Editing a nanobody against the nickel chaperone HypA

The target was the hydrogenase maturation nickel metallochaperone HypA from an Acidimicrobiia bacterium, possibly just one domain of it.

Target sequence: MHEQSLVDDLVRKAKDAAFAEGATGVAGVHVTLGAMSHLSAEVLTEAFQRATHGSLLEGAELVIDVTSAIDDPHAQSVILTAVDVVV

Starting nanobody, numbered sequentially along the chain: QVQLVESGGGSVQAGGSLRLSCAASGRTISTFSVAWFRQAPGKERENVAVIRSGGGPTYYAESVKGRFTISRDNAKNTVYLQMNSLKPEDTAVYYCAAVGSYDNGVRVAIGGMYWGQGTQVTVSS

This is the structural model for those sequences.
Amino acid sequence: MHEQSLVDDLVRKAKDAAFAEGATGVAGVHVTLGAMSHLSAEVLTEAFQRATHGSLLEGAELVIDVTSAIDDPHAQSVILTAVDVVV
Amino acid sequence: QVQLVESGGGSVQAGGSLRLSCAASGRTISTFSVAWFRQAPGKERENVAVIRSGGGPTYYAESVKGRFTISRDNAKNTVYLQMNSLKPEDTAVYYCAAVGSYDNGVRVAIGGMYWGQGTQVTVSS
């Protein structure tokens, strides 16, 4: 599934950011979902929950901001913007 | 803008030592947390060590604890990874990353995290 590859990349980046801060956990993961994306917020959330099960990110909230801008160069993408860490 | 350049990689026999450097330019990184990561071919990127900003604590992966030491020299704007008692399983590309210190909310903006290009470490038996 194409969404699994996108989610795996997001999870990897979130883990790197958390480690770089010396965090012991992750409370939230913030993404922007392009308005022209073929993924729904629901599908993305379910894939995130599967990908984080049993890991440092398990239980983290996936916070999705859906852009309304059709002419945004990222309108068809999923972009990790921030990570809320626990230190 | 912060640019990070790793150096000090190379080939060494098992049991040997290497010191990696993560030299920063553009801004002082004394207020940044700096981490080392590594990635061997066909494996996931792995956490190695962290030194937090402001003389803060250090953290190590269990696989390197007691053998590796992370340190910082603010006068040279550089973070080091001293690697002792090297093993073949330490073979990887080593990357440094820096993220600015935040106290409030503990939110890491991805655009405020900087990465080096990596340096190869090869440990032969």

All structures and outcomes here were computed, by predicting each complex and assessing its interface, and none was measured.

The first step put lysine in place of Val99 and leucine in place of Ala109, both in the binder's CDR3 loop. Val99 had rested against Ala20 and Glu21 on a target helix, while Ala109 grazed the target's Thr81 and Ala82. The predicted outcome was a large loss of affinity relative to the starting design, which stayed the reference. The variant could not be placed on the target with confidence. A long, charged lysine may have fitted badly against the helix, but the two edits were not separated.

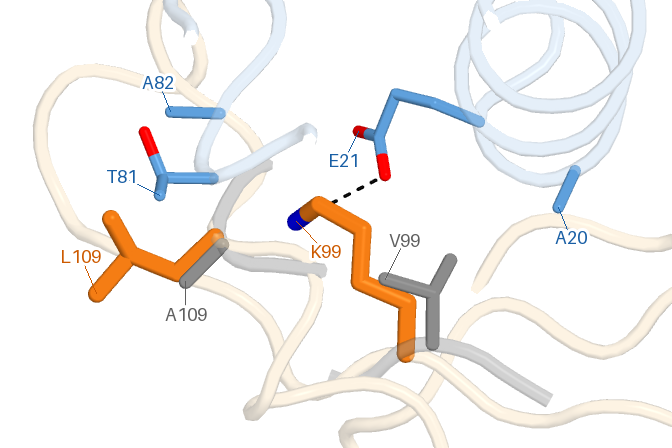
Lysine in place of Val99 and leucine in place of Ala109, with old side chains gray, new ones orange, and the target's Ala20, Glu21, Thr81 and Ala82 blue. Here and below, any dashes link polar atoms that lie close in one sampled model; the text goes by what most predictions agree on, which may be fewer bonds.

Next came aspartate in place of Ala35, a CDR1 residue that lay against the target's Phe19 and Ala20. In the prediction, this was a severe regression from the reference. No reliable binding arrangement emerged. Burying a carboxylate against nonpolar side chains costs it its surrounding water, which probably made aspartate a poor partner for this patch.

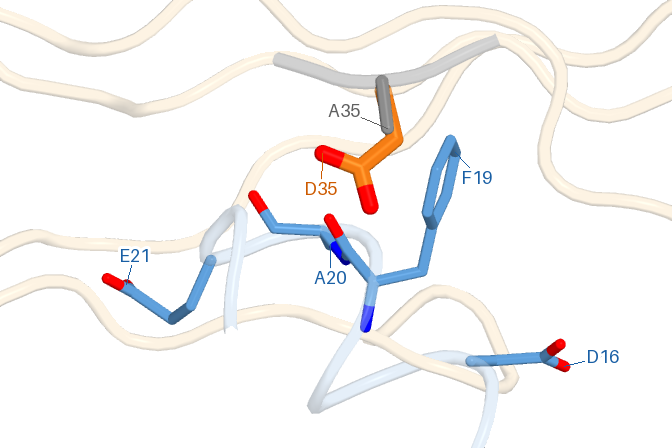
Aspartate in place of Ala35, laid onto the earlier pose, with the target's Asp16, Phe19, Ala20 and Glu21.

The third step tried glycine in place of Ser33, also in CDR1, where the serine only brushed the target's Ala20 and Glu21. Predicted recognition of the target was far poorer than in the reference, and the binder's position became uncertain. Such faint contacts do not explain the drop, though glycine's flexibility may have loosened the loop.

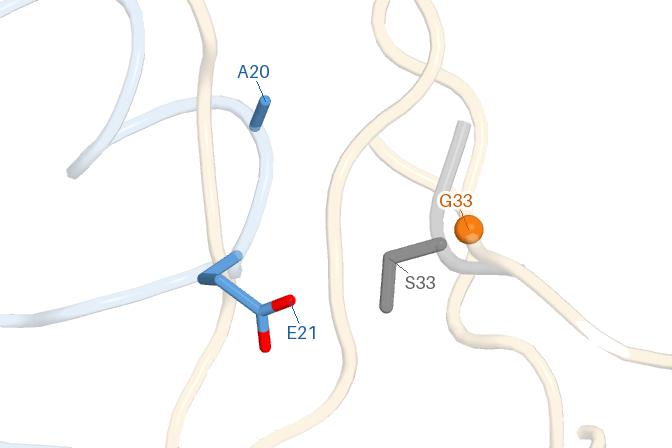
Glycine in place of Ser33, laid onto the earlier pose, with the target's Ala20 and Glu21.

The fourth step put methionine in place of Ile110 in CDR3. The isoleucine had nestled against Leu80 and Thr81 on a target strand, with a backbone hydrogen bond to Thr81. With methionine, the binder was expected to hold the target more tightly, and this design became the reference. The new residue kept those contacts and also reached the target's Ala17. Its longer, unbranched side chain probably helped fill the space between strand and helix.

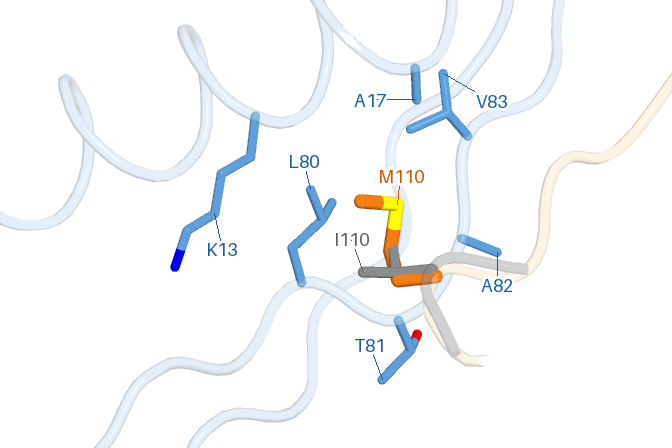
Methionine in place of Ile110, with target residues including Ala17, Leu80 and Thr81.

Two CDR3 edits followed, phenylalanine in place of Ser101 and asparagine in place of Val106. Ser101 had made a hydrogen bond to the target's Glu21, and Val106 had paired its backbone with the target's Val85. In short, the prediction was for much worse binding. Asn106 kept the backbone bond and leaned on Val85, but Phe101 found no lasting contact, and the binder's Val108 came away from the target's Ala17. The ring may have disturbed the loop, although either edit could have contributed.

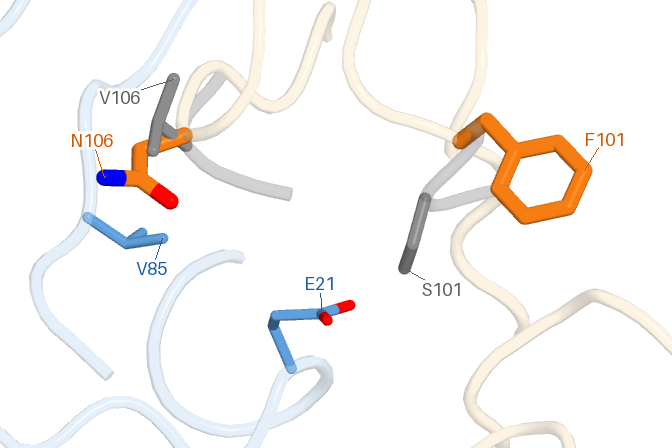
Phenylalanine in place of Ser101 and asparagine in place of Val106, with the target's Glu21 and Val85.

The sixth step tested tyrosine in place of Met110, which touched the target's Ala17, Leu80 and Thr81. The computed result was a steep fall in affinity. Tyrosine kept the backbone bond to Thr81 and the contact with Leu80, but met Lys13 instead of Ala17. The binder's Ala35 and Val50 also lost the target's Phe19, and Val108 lost Ala17. A broad, rigid ring seemed to unseat the binder where a flexible chain had fitted.

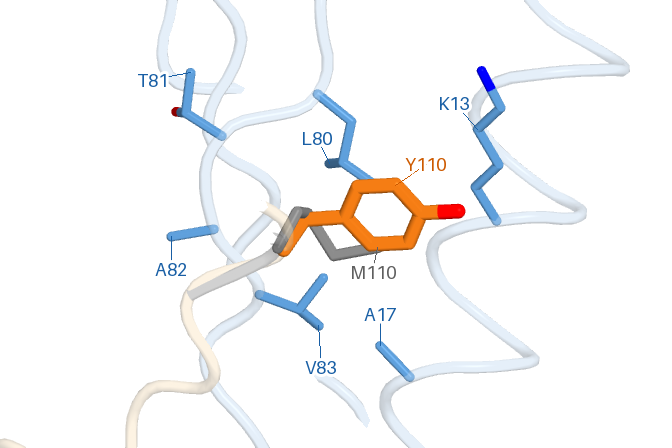
Tyrosine in place of Met110, with target residues including Lys13, Ala17, Leu80 and Thr81.

Phenylalanine in place of Ser101 was then tried alone, replacing the hydroxyl that bonded to the target's Glu21. Against the reference, the variant was predicted to fall behind. The ring again made no consistent contact with the target, so its bulk apparently brought nothing in return. This edit was enough by itself to weaken the modelled binding.

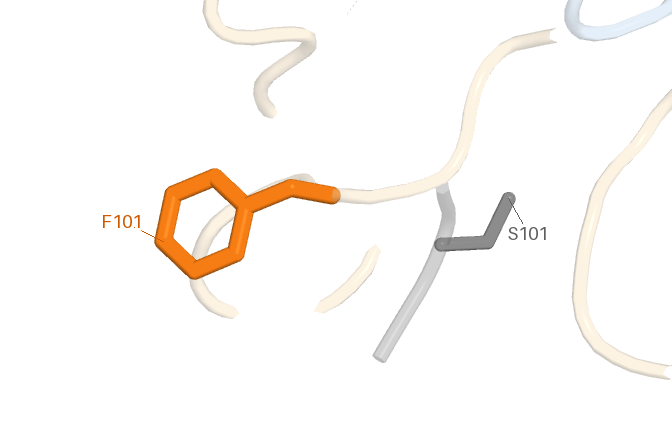
Phenylalanine in place of Ser101, with the old binder laid onto the new pose and no target residue near enough to draw.

The eighth step combined methionine in place of Val106 with asparagine in place of Ala109. The valine had shared a backbone hydrogen bond with the target's Val85, and the alanine had skimmed its Thr81 and Ala82. Modelled recognition of the target improved, and both edits joined Met110 in the new reference. The backbone bond remained, and Asn109 touched the target as lightly as alanine had. The contacts therefore did not explain the gain, and neither edit could be credited alone.

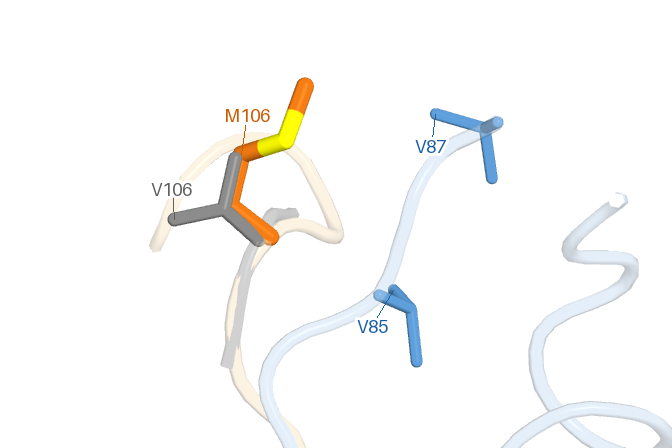
Methionine in place of Val106, with the target's Val85 and Val87.

On this reference, the ninth step put phenylalanine in place of Ser101, which still bonded to the target's Glu21. The binder was expected to grip the target far less firmly. This time the ring lay against Glu21 and Val85, while the binder's Ser33 gained a hydrogen bond to Glu21 and its Phe37 reached the target's Ala20. The added contacts did not account for the result, though a nonpolar ring may have been a poor neighbor for a charged glutamate.

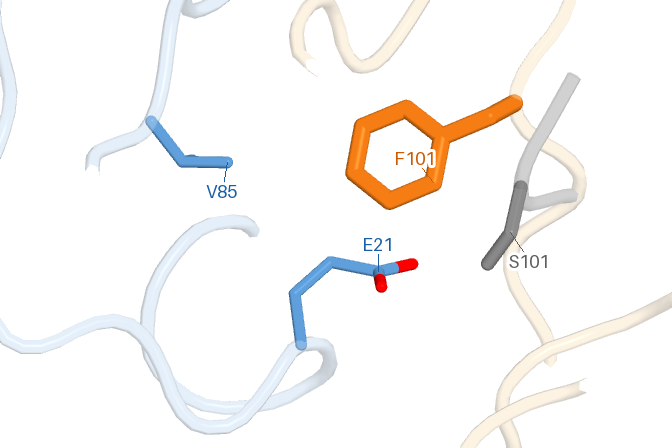
Phenylalanine in place of Ser101, with the target's Glu21 and Val85.

The tenth step used tyrosine in place of Gly105 and valine in place of Met106. The glycine had sat lightly beside the target's Glu21, Val85 and Val87, and the methionine held the backbone bond to Val85. The prediction came down to much weaker binding, with no trustworthy placement of the binder. Earlier designs had accommodated Val106, so tyrosine was the likelier cause, though it was not tested alone. CDR3 may have needed glycine's small size or backbone freedom here.

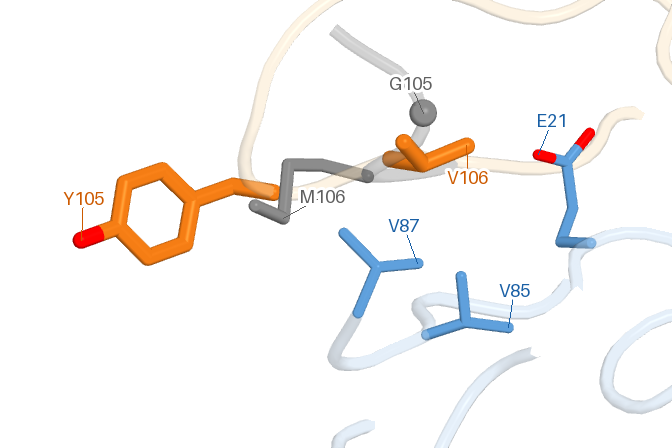
Tyrosine in place of Gly105 and valine in place of Met106, with the target's Glu21, Val85 and Val87.

Then came phenylalanine in place of Ser101 with asparagine in place of Met106, residues that had hydrogen-bonded to the target's Glu21 and Val85 respectively. The predicted outcome was a large drop in affinity. Phe101 rested on Glu21 and Asn106 kept the backbone bond, but other contacts shifted. The binder's Arg52 gained the target's Gly22 as Tyr59 lost it, Phe37 reached Ala20, and Val108 and Met113 left the target's Ala17 and Asp16 respectively. Phenylalanine alone had already cost heavily on this reference, so asparagine's share remained unclear.

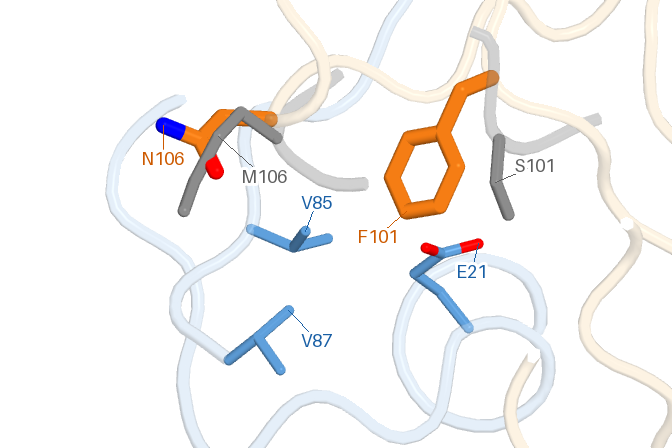
Phenylalanine in place of Ser101 and asparagine in place of Met106, with the target's Glu21, Val85 and Val87.

The twelfth step put isoleucine in place of Val108 and tyrosine in place of Asn109. Val108 had touched the target's Ala17 and Glu21 and paired its backbone with Val83, while Asn109 had hardly met Thr81 and Ala82. This variant was predicted to improve on the reference, and took over that role with both edits. Ile108 kept the valine's contacts and added Val85, and Tyr109 settled against Ala82. Fuller nonpolar packing along the target strand probably helped, though the credit could not be divided.

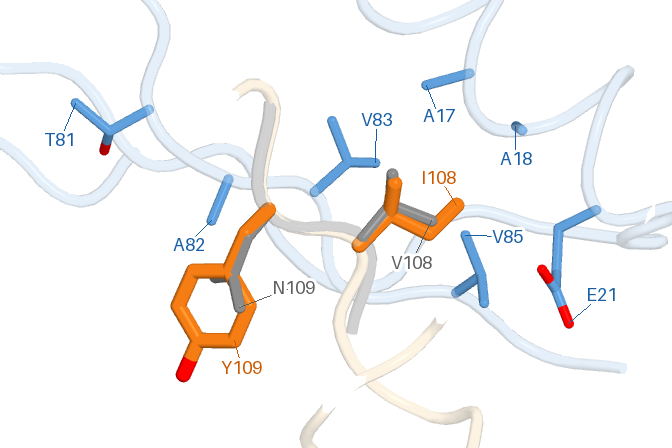
Isoleucine in place of Val108 and tyrosine in place of Asn109, with target residues including Ala17, Glu21, Ala82, Val83 and Val85.

Next were tyrosine in place of Val99 and phenylalanine in place of Arg107. Val99 sat against the target's Ala20 and Glu21. Arg107 lay over the target's His30 and Ala82, with a hydrogen bond to His30 and a salt bridge to Asp84. Computed recognition was much poorer than in the reference, and no dependable complex emerged. Phenylalanine could supply neither of arginine's polar bonds, and tyrosine may have crowded the helix, so either edit could have been responsible.

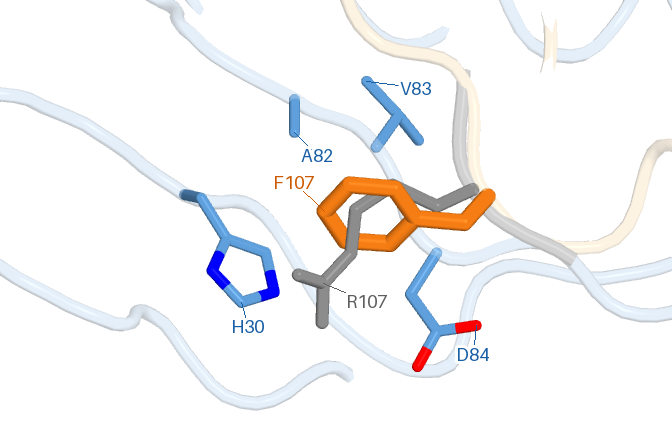
Phenylalanine in place of Arg107, with the target's His30, Ala82, Val83 and Asp84.

The fourteenth step paired phenylalanine in place of Ser101 with glutamate in place of Asn104. In the current reference, neither old residue touched the target consistently. With these edits, the binder was expected to bind far more weakly. Neither new side chain made a stable contact. The binder's Val99 lost the target's Ala20, while Phe37 gained it and Tyr102 met Glu21. The effect was probably indirect, perhaps through the shape of CDR3, and glutamate's part was not isolated.

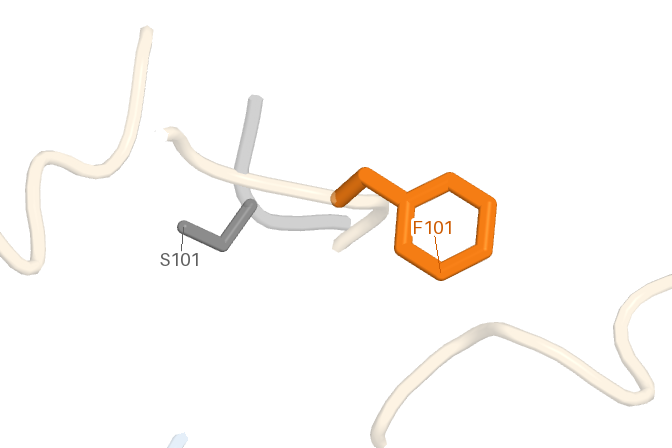
Phenylalanine in place of Ser101, with no target residue near enough to draw.

The fifteenth step made the single edit of phenylalanine in place of Ser101, which had no regular partner on the target. Put briefly, predicted binding was far worse. The ring lay on the target's Glu21 and Val85, Ser33 bonded to Glu21, and Phe37 reached Ala20. However, the binder's Ala35 and Val50 lost the target's Phe19, and Tyr59 lost Gly22. Here the serine had no steady hydrogen bond to lose, which suggested that the ring's bulk was a more general problem than the missing hydroxyl.

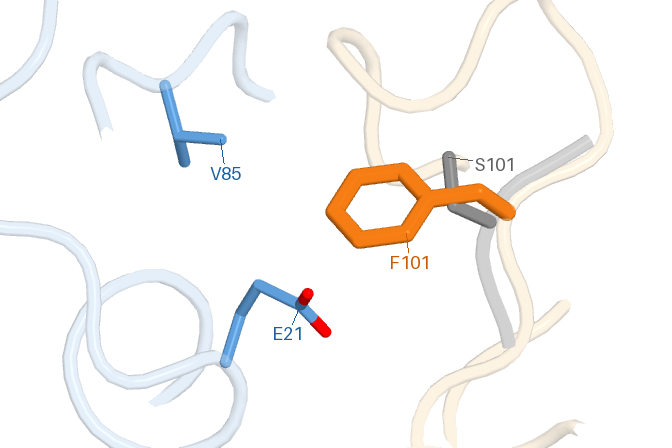
Phenylalanine in place of Ser101, with the target's Glu21 and Val85.

The sixteenth step put arginine in place of Val99, the binder residue resting on the target's Ala20 and Glu21. The predicted outcome was a large loss of affinity. The binder could not be positioned confidently, despite the opposite charges of arginine and Glu21. Together with the lysine and tyrosine variants, this suggested that the spot had room only for a compact side chain.

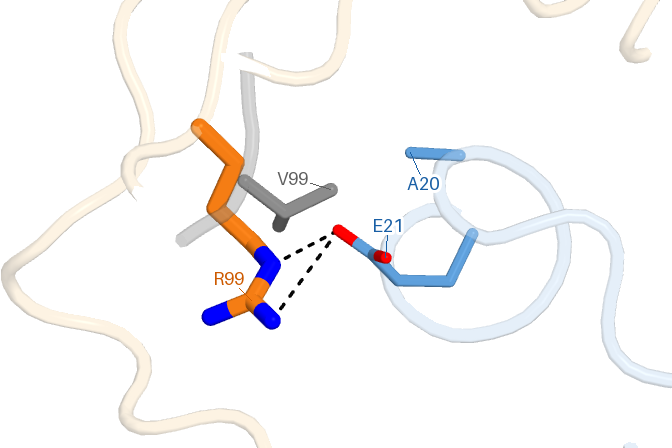
Arginine in place of Val99, with the target's Ala20 and Glu21.

The best design overall was the reference from step twelve, carrying Met106, Ile108, Tyr109 and Met110. It was predicted to bind far better than the starting nanobody, with moderate confidence in its modelled interface.

Final sequence: QVQLVESGGGSVQAGGSLRLSCAASGRTISTFSVAWFRQAPGKERENVAVIRSGGGPTYYAESVKGRFTISRDNAKNTVYLQMNSLKPEDTAVYYCAAVGSYDNGMRIYMGGMYWGQGTQVTVSS

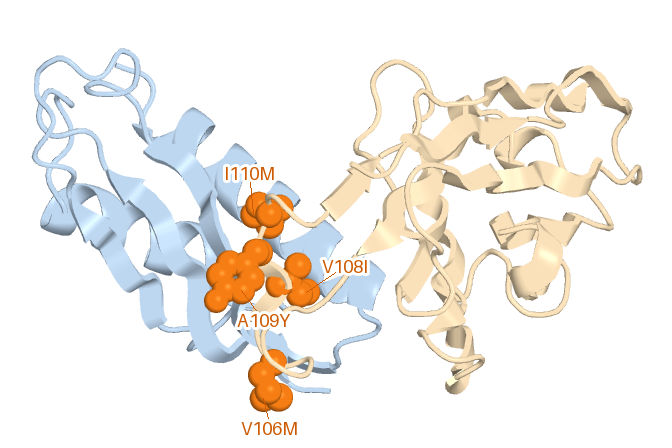
The final complex, with the target pale blue, the binder pale orange, and the side chains changed from the start as orange spheres.

For this target, the predictions favored a CDR3 that ran alongside the target strand, with backbone hydrogen bonds from binder positions 106, 108 and 110 to Val85, Val83 and Thr81. Flexible, nonpolar methionine suited position 110, where it reached the target's Ala17. Isoleucine at 108 with tyrosine at 109 was favored as a pair, and Met106 came from an earlier paired gain. Arg107 supplied the polar bonds to the target's His30 and Asp84.

On the target helix, the predictions favored small nonpolar side chains, with Ala35 against Phe19 and Ala20, and Val99 against Ala20 and Glu21. The binder's Phe37, Asn47 and Val50 also surrounded Phe19, and its Arg45 and Arg52 formed salt bridges to Asp16 and Glu21, though none of these five was varied. The edits to avoid, by these predictions, were aspartate at 35, glycine at 33, long or bulky residues at 99, phenylalanine at 101 and tyrosine at 110. Aromatic rings at 105 and 107 were also suspect, but were only tried alongside other edits.